The starting design is a 78-residue minibinder with three helices, set against a bacterial plasmid maintenance system killer protein.

Target sequence: MSAPPFELLFTTEAEKVIVDLRSQQQFASKFKKVRKALRLLEQEGPRHPGSHSHDDKSVPGPEGATLWESYVENRTPSAWRIWWIYGPGEGQLTIVTIGPHP

Starting design: QNFHTLKDLTPKPGLSDAEQAALEAREDELSAPHDAFQDYLSRLEREAGGDEAEQRRIREIKAEALREHDAVLAKLYQ

A model of the two together, with the target as the first chain:
């Protein structure tokens, strides 16, 4: 079973993505999916199987932290993902950005 | 580093917890048949194999259905 709830922190980039999705009618279903994926990370933790979390060793996160990715939708090459790191404090995840895989 | 907390991940501002739960339940209710239809179309797209014309036709149907669903959700958020 996943760890206790995490506190989610957001970079300015991640916040802007979320605000933009919320404000555009053509992204309503994507916004719903992003919201559900973020809630899963927050409430069940990143090790819950439904998040499909993997580290991304090819791209370092902020200040060299290990960058992780979790899926927002079905796992296709272009599927949207949430990129995040543990911390900075205990029980926190920092959401770095959200979007399709390049 | 300066990170932000987002406390309100709802499609509209000012909802009580009960109102947000009700809205999300309605989202799920509306989304279930849409998701099933998209899954069915994706199966047909895979089964079309190398038939590019049929695959494009199916992708167009999927895109139209998605636009209609987005409009339905957007009305819910008004």
């Amino acid at each position: 079973m996943s760890a206790p709830p995490f506190e989610l922190l957001f970079t300015t980039e991640a916040e802007k993505v979320i605000v933009d999705l919320r404000s555009q009618q053509q992204f309503a279903s994507k916004f719903k999916k992003v919201r559900k994926a973020l809630r899963l990370l927050e409430q069940e933790g990143p090790r819950h199987p439904g998040s499909h979390s993997h580290d991304d060793k090819s791209v370092p996160g902020p200040e060299g932290a290990t960058l992780w990715e979790s899926y927002v939708e079905n796992r296709t090459p272009s599927a949207w993902r949430i990129w995040w790191i543990y911390g900075p404090g205990e029980g926190q995840l920092t959401i770095v950005t959200i979007g399709p895989h390049p | 580093q300066n990170f932000h907390t987002l406390k309100d991940l709802t499609p509209k501002p000012g909802l009580s917890d009960a109102e947000q739960a009700a809205l999300e339940a309605r989202e799920d209710e509306l989304s279930a048949p849409h998701d099933a239809f998209q899954d069915y179309l994706s199966r047909l797209e895979r089964e079309a194999g190398g038939d590019e014309a049929e695959q494009r036709r199916i992708r167009e149907i999927k895109a139209e259905a998605l636009r209609e669903h987005d409009a339905v959700l957007a009305k819910l958020y008004q």

All structures and outcomes here are computed predictions rather than measurements, and real binding may differ.

Near the binder's N-terminus, Phe3, His4 and Leu6 lie around the target strand that carries Phe10. In helix 2, the binder's acidic Glu24, Glu27 and Asp28 face a basic stretch of target helix comprising Lys32, Arg35, Lys36 and Arg39. In helix 3, binder Asp70, Leu73, Ala74 and Tyr77 cover the target from Gln25 to Ser29. This design is the current lead at the outset.

Ala74→Val, in helix 3, leaves predicted binding about the same. Either side chain rests against target Gln25. Elsewhere, binder Phe3 gains contact with target Glu15, while binder Asp70 gives up a hydrogen bond to target Ser29 and takes over from binder Tyr77 against target Ala28. These shifts may cancel out, and alanine stays.

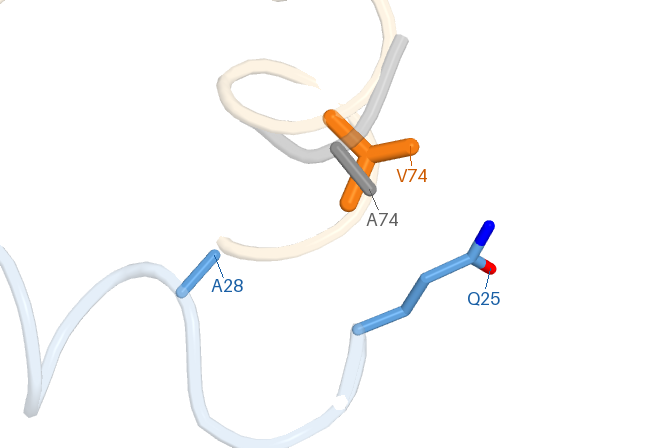
Ala74→Val beside target Gln25 and Ala28, with the old side chain gray, the new one orange and target residues blue. The close-ups each come from a single predicted structure, whose polar contacts are dashed; the text goes by what most predictions agree on, which may be fewer bonds.

Glu24→Lys, in helix 2, is predicted to be severely damaging. The glutamate forms a salt bridge with target Arg39, whereas the lysine variant cannot be placed reliably on the target. The likely cause is charge reversal, which turns attraction to a basic surface into repulsion.

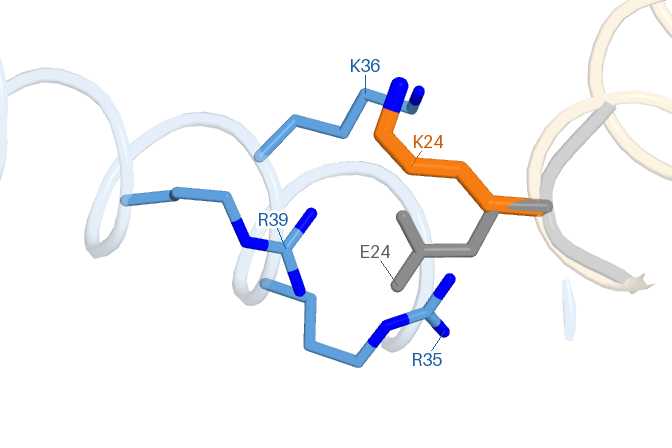
Glu24→Lys laid onto the earlier design's pose, with target Arg35, Lys36 and Arg39.

With Gln1→Asn and Asn2→Glu at the N-terminus and Val72→Ala in helix 3, the modelled interface improves. None of the old residues has a steady partner on the target, and of the new ones only Glu2 grazes it, at Phe10. Binder Tyr77 even loses its contact with target Ala28. The contacts do not explain the gain, and no single replacement can be credited. All three are carried forward in the current lead.

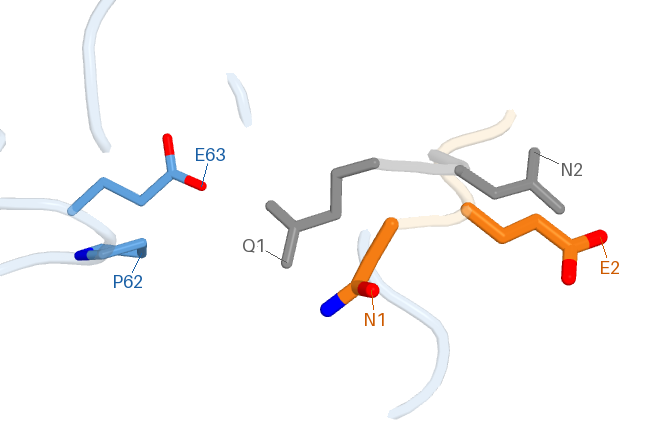
Asn2→Glu and Gln1→Asn, with target Pro62 and Glu63.

His4→Asn, in the N-terminal loop, is disfavored by the calculation. In the current lead, the histidine lies against target Glu15 and hydrogen-bonds to it, while its backbone pairs with that of target Phe10. Asparagine only brushes target Leu9 and Phe10. Although it too can donate hydrogen bonds, its small amide apparently cannot stand in for the ring.

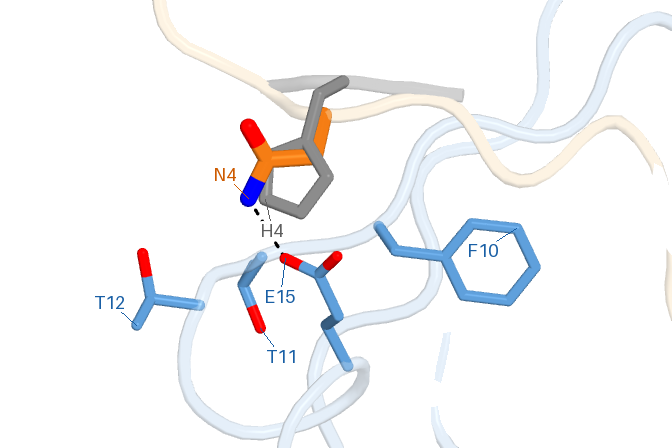
His4→Asn near target Phe10, Thr11, Thr12 and Glu15.

When the replacement is His4→Pro, predicted affinity also falls. Proline stays in contact with target Phe10 and Glu15, but the hydrogen bonds disappear. It has neither a backbone NH nor a polar side chain, which suggests that filling the space is not enough here. Histidine is kept.

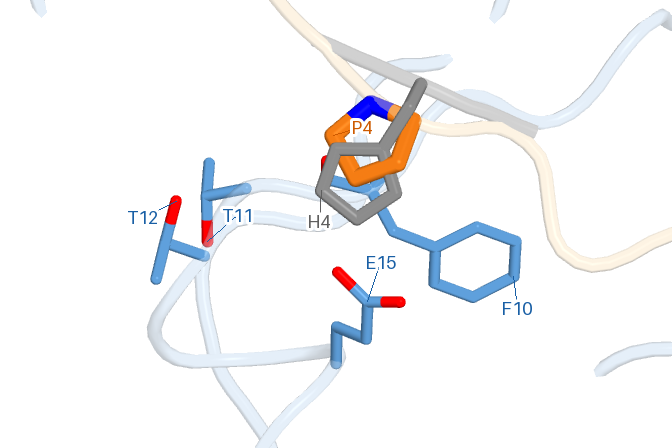
His4→Pro near target Phe10, Thr11, Thr12 and Glu15.

Pro11→Val, in the loop after helix 1, combined with Ser31→Trp and Asp35→Val in helix 2, is predicted to impair binding. Proline's contacts with target Phe31 and Arg35 give way to a light touch on Arg22. Tryptophan spreads over target Ser29, Lys32 and Lys33, where serine meets only Lys32, and Val35 loses aspartate's faint contact with Lys33.

The binder also shifts. Its Leu9 moves from target Arg35 toward Phe10, Glu15 and Arg22, its Asp28 loses the salt bridge to target Lys36, and its Leu73 leaves target Ser29. The losses along helices 2 and 3 may outweigh the gains, but the responsible replacement cannot be singled out.

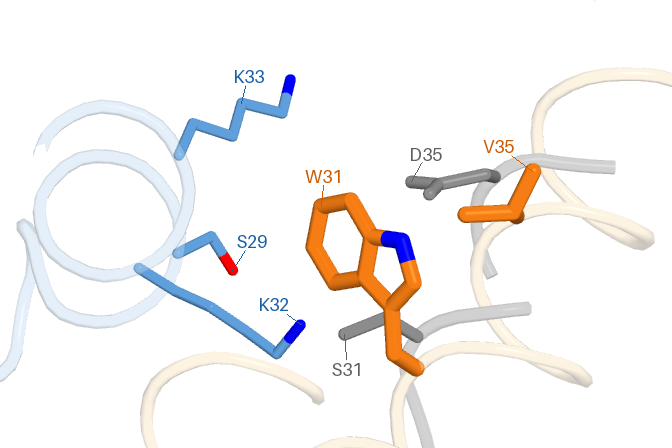
Ser31→Trp and Asp35→Val, with target Ser29, Lys32 and Lys33.

The calculation strongly disfavors the combination of Glu2→Asp, Ser31→Gln and Asp70→His. In the current lead, Glu2 only skims target Phe10, and Ser31 lies against target Lys32. Asp70, in helix 3, is more closely engaged, meeting target Gln26 and hydrogen-bonding to Ser29, including its backbone. Losing that carboxylate is a plausible cause, though the variant yields no dependable bound structure and the other replacements may contribute.

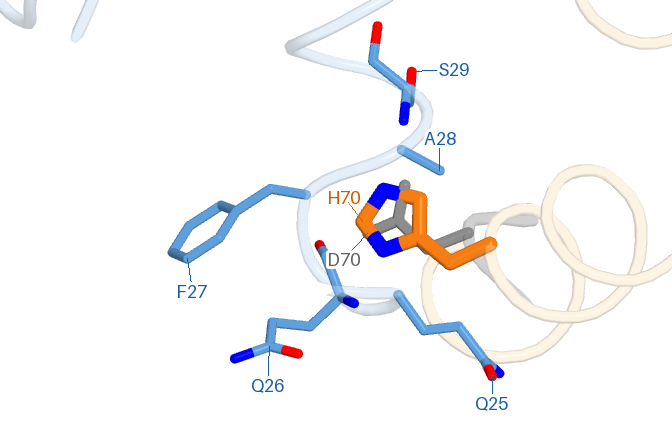
Asp70→His beside the target segment from Gln25 to Ser29.

Ala53→Glu, in helix 3, is predicted to be tolerated, with no clear change. Neither residue makes lasting contact with the target. Extra negative charge thus seems to offer little when it has no basic partner within reach, and the current lead stands.

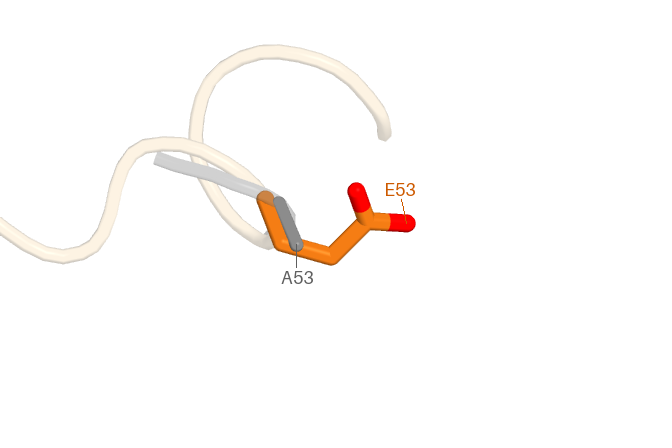
Ala53→Glu, with no target residue close enough to be drawn.

With Phe3→Tyr, in the N-terminal loop, the modelled interface deteriorates. Phenylalanine nestles among target Leu9, Thr11, Pro88 and Thr94, and of these tyrosine retains only Leu9. The added hydroxyl needs both room and a hydrogen-bonding partner, and this site may not supply them.

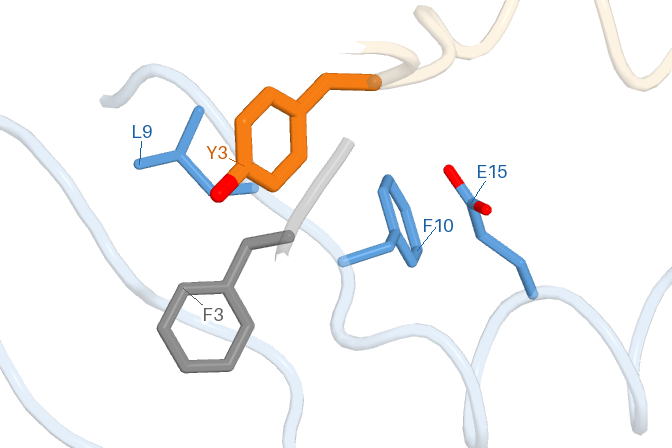
Phe3→Tyr, with the old binder laid onto the new pose, near target Leu9, Phe10 and Glu15.

Asp8→Asn and Leu9→Tyr in helix 1, together with Asp28→Ala in helix 2, make predicted affinity fall sharply. In the current lead, Asp8 has a backbone hydrogen bond with target Arg22, Leu9 lies against target Ile18 and Arg35, and Asp28 forms salt bridges with target Lys32 and Lys36. No trustworthy arrangement emerges for the variant. Alanine cannot pair with the lysines and tyrosine may crowd the leucine's site, but these effects cannot be separated.

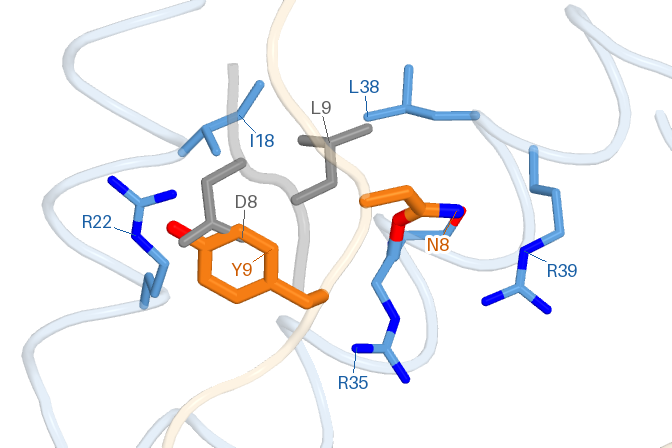
Leu9→Tyr and Asp8→Asn, with target Ile18, Arg22, Arg35, Leu38 and Arg39.

Pro11→Ala, in the loop after helix 1, is predicted to improve binding greatly. Alanine itself does little, giving up proline's contacts with target Phe31 and Arg35 and only grazing Arg22. Binder Leu9, however, leaves target Arg35, settles against target Phe10 and Glu15, and gains a backbone hydrogen bond to target Arg22.

Proline restricts the backbone, so removing it may let helix 1 seat more comfortably. The same Leu9 movement appears in the disfavored variant containing Val11, where either valine's branching or the accompanying replacements may have offset the benefit. Ala11 joins the current lead.

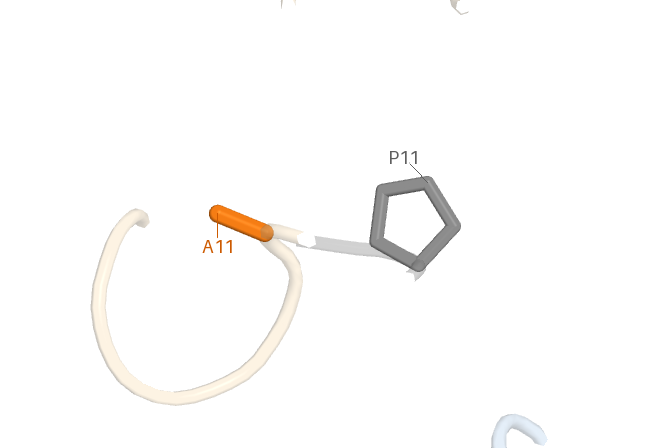
Pro11→Ala, with the old binder laid onto the new pose and no target residue close enough to be drawn.

Asp28→Arg, in helix 2, causes the modelled interface to deteriorate badly. The salt bridges to target Lys32 and Lys36 vanish, and arginine finds no stable partner. Binder Glu24 also loses its salt bridge to target Arg35. Binder Ser31, Asp35 and His69 form new polar contacts with target Lys32, evidently without making up the loss. As at position 24, a positive charge seems ill suited to this basic face.

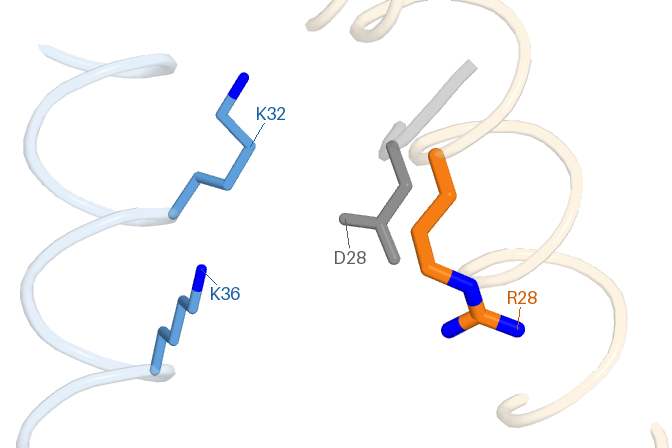
Asp28→Arg beside target Lys32 and Lys36.

A variant combining His4→Asn, Ala11→Met and Ala74→Met is predicted to be damaging. Asn4 loses histidine's hydrogen bond to target Glu15 and makes only glancing contacts. Met11 has no steady partner, while Met74 keeps alanine's contact with target Gln25 and extends to Gln24. His4→Asn is the natural suspect, being disfavored alone in an earlier lead, but the methionines may also matter.

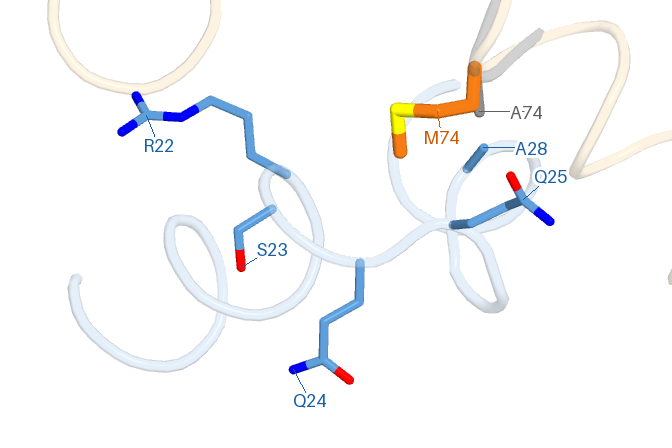
Ala74→Met, with target Arg22, Ser23, Gln24, Gln25 and Ala28.

Asp70→Glu, in helix 3, is predicted to impair binding. Glutamate lies against target Gln26, Ala28 and Ser29 but lacks aspartate's hydrogen bonds to Ser29. That serine sits near the start of a helix, where exposed backbone NH groups often welcome a carboxylate. Since the charge is unchanged, the extra methylene probably carries the carboxylate out of position.

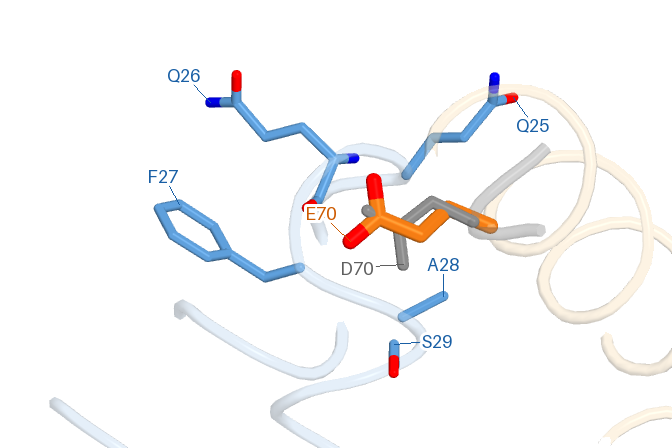
Asp70→Glu beside the target segment from Gln25 to Ser29.

With Leu9→Phe, Glu24→Asp and Ala71→Gly, one in each helix, predicted affinity falls steeply. Phe9 still meets target Phe10, Glu15 and Ile18 but loses the backbone hydrogen bond to Arg22. Nearby, binder Leu6 leaves target Phe10, and binder Thr10 leaves target Phe31 and Arg35. Asp24 keeps the salt bridges to target Arg35 and Arg39, though not the close packing against Arg35, and position 71 remains marginal beside target Gln25.

New polar contacts, from binder Glu27 to target Lys36 and from binder Ser31 to target Lys32, do not compensate. The larger ring may unseat helix 1, and glycine may destabilize helix 3, but neither effect is isolated.

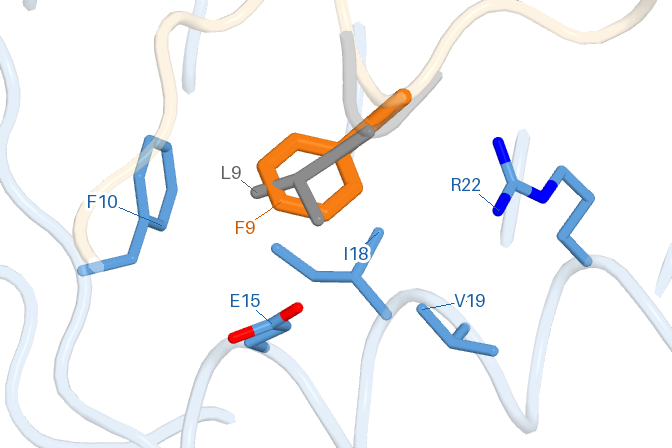
Leu9→Phe among target Phe10, Glu15, Ile18, Val19 and Arg22.

Leu6→Tyr and Leu9→Val in helix 1, with Ser31→Asn in helix 2, are heavily disfavored by the calculation. In the current lead, Leu6 sits against target Phe10, Leu38 and Arg39, and Leu9 covers the adjoining surface, while Ser31 scarcely reaches target Lys32. The variant's placement is too uncertain for new contacts to be read. Enlarging one leucine and shortening the other plausibly spoils a shared hydrophobic fit.

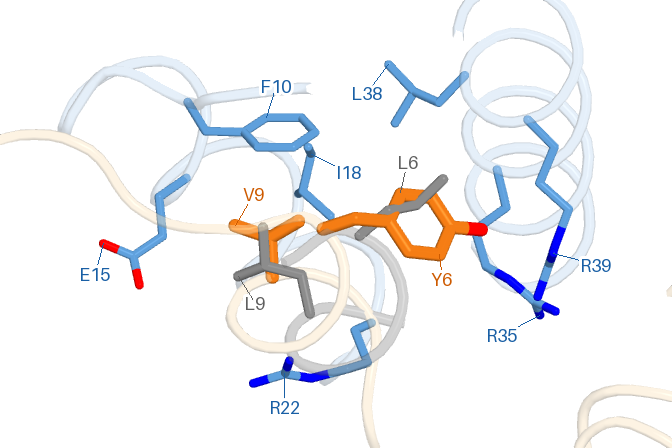
Leu9→Val and Leu6→Tyr, with target residues including Phe10, Ile18, Leu38 and Arg39.

The best design overall carries Gln1→Asn, Asn2→Glu, Pro11→Ala and Val72→Ala. It is strongly favored by the calculation over the starting design, and its interface is predicted with confidence.

Final design: NEFHTLKDLTAKPGLSDAEQAALEAREDELSAPHDAFQDYLSRLEREAGGDEAEQRRIREIKAEALREHDAALAKLYQ

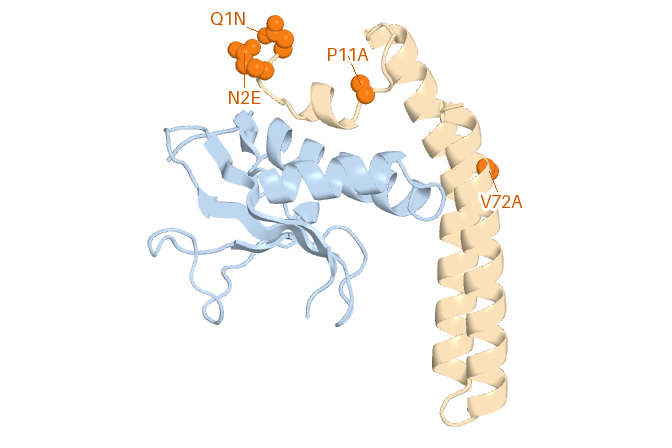
The whole final complex, with the target pale blue, the binder pale orange and side chains that differ from the start as orange spheres.

For this target, the predictions favor acidic binder residues at positions 24, 27 and 28, facing target Lys32, Arg35, Lys36 and Arg39. They favor leucines at binder positions 6 and 9 over the patch formed by target Phe10, Ile18 and Leu38, although alternatives there appear only in combinations. Hydrogen bonding seems to require particular shapes: binder His4 for target Glu15, and the short binder Asp70 for target Ser29. Binder Thr10, Leu73 and Ala74 add packing, and Tyr77 hydrogen-bonds to target Arg35. At position 11, alanine is preferred to proline, apparently for what it allows its neighbors to do.

The predictions argue most clearly against positive charge at binder positions 24 and 28. They also discourage seemingly conservative replacements such as Phe3→Tyr and Asp70→Glu, where a small addition to the side chain costs existing contacts.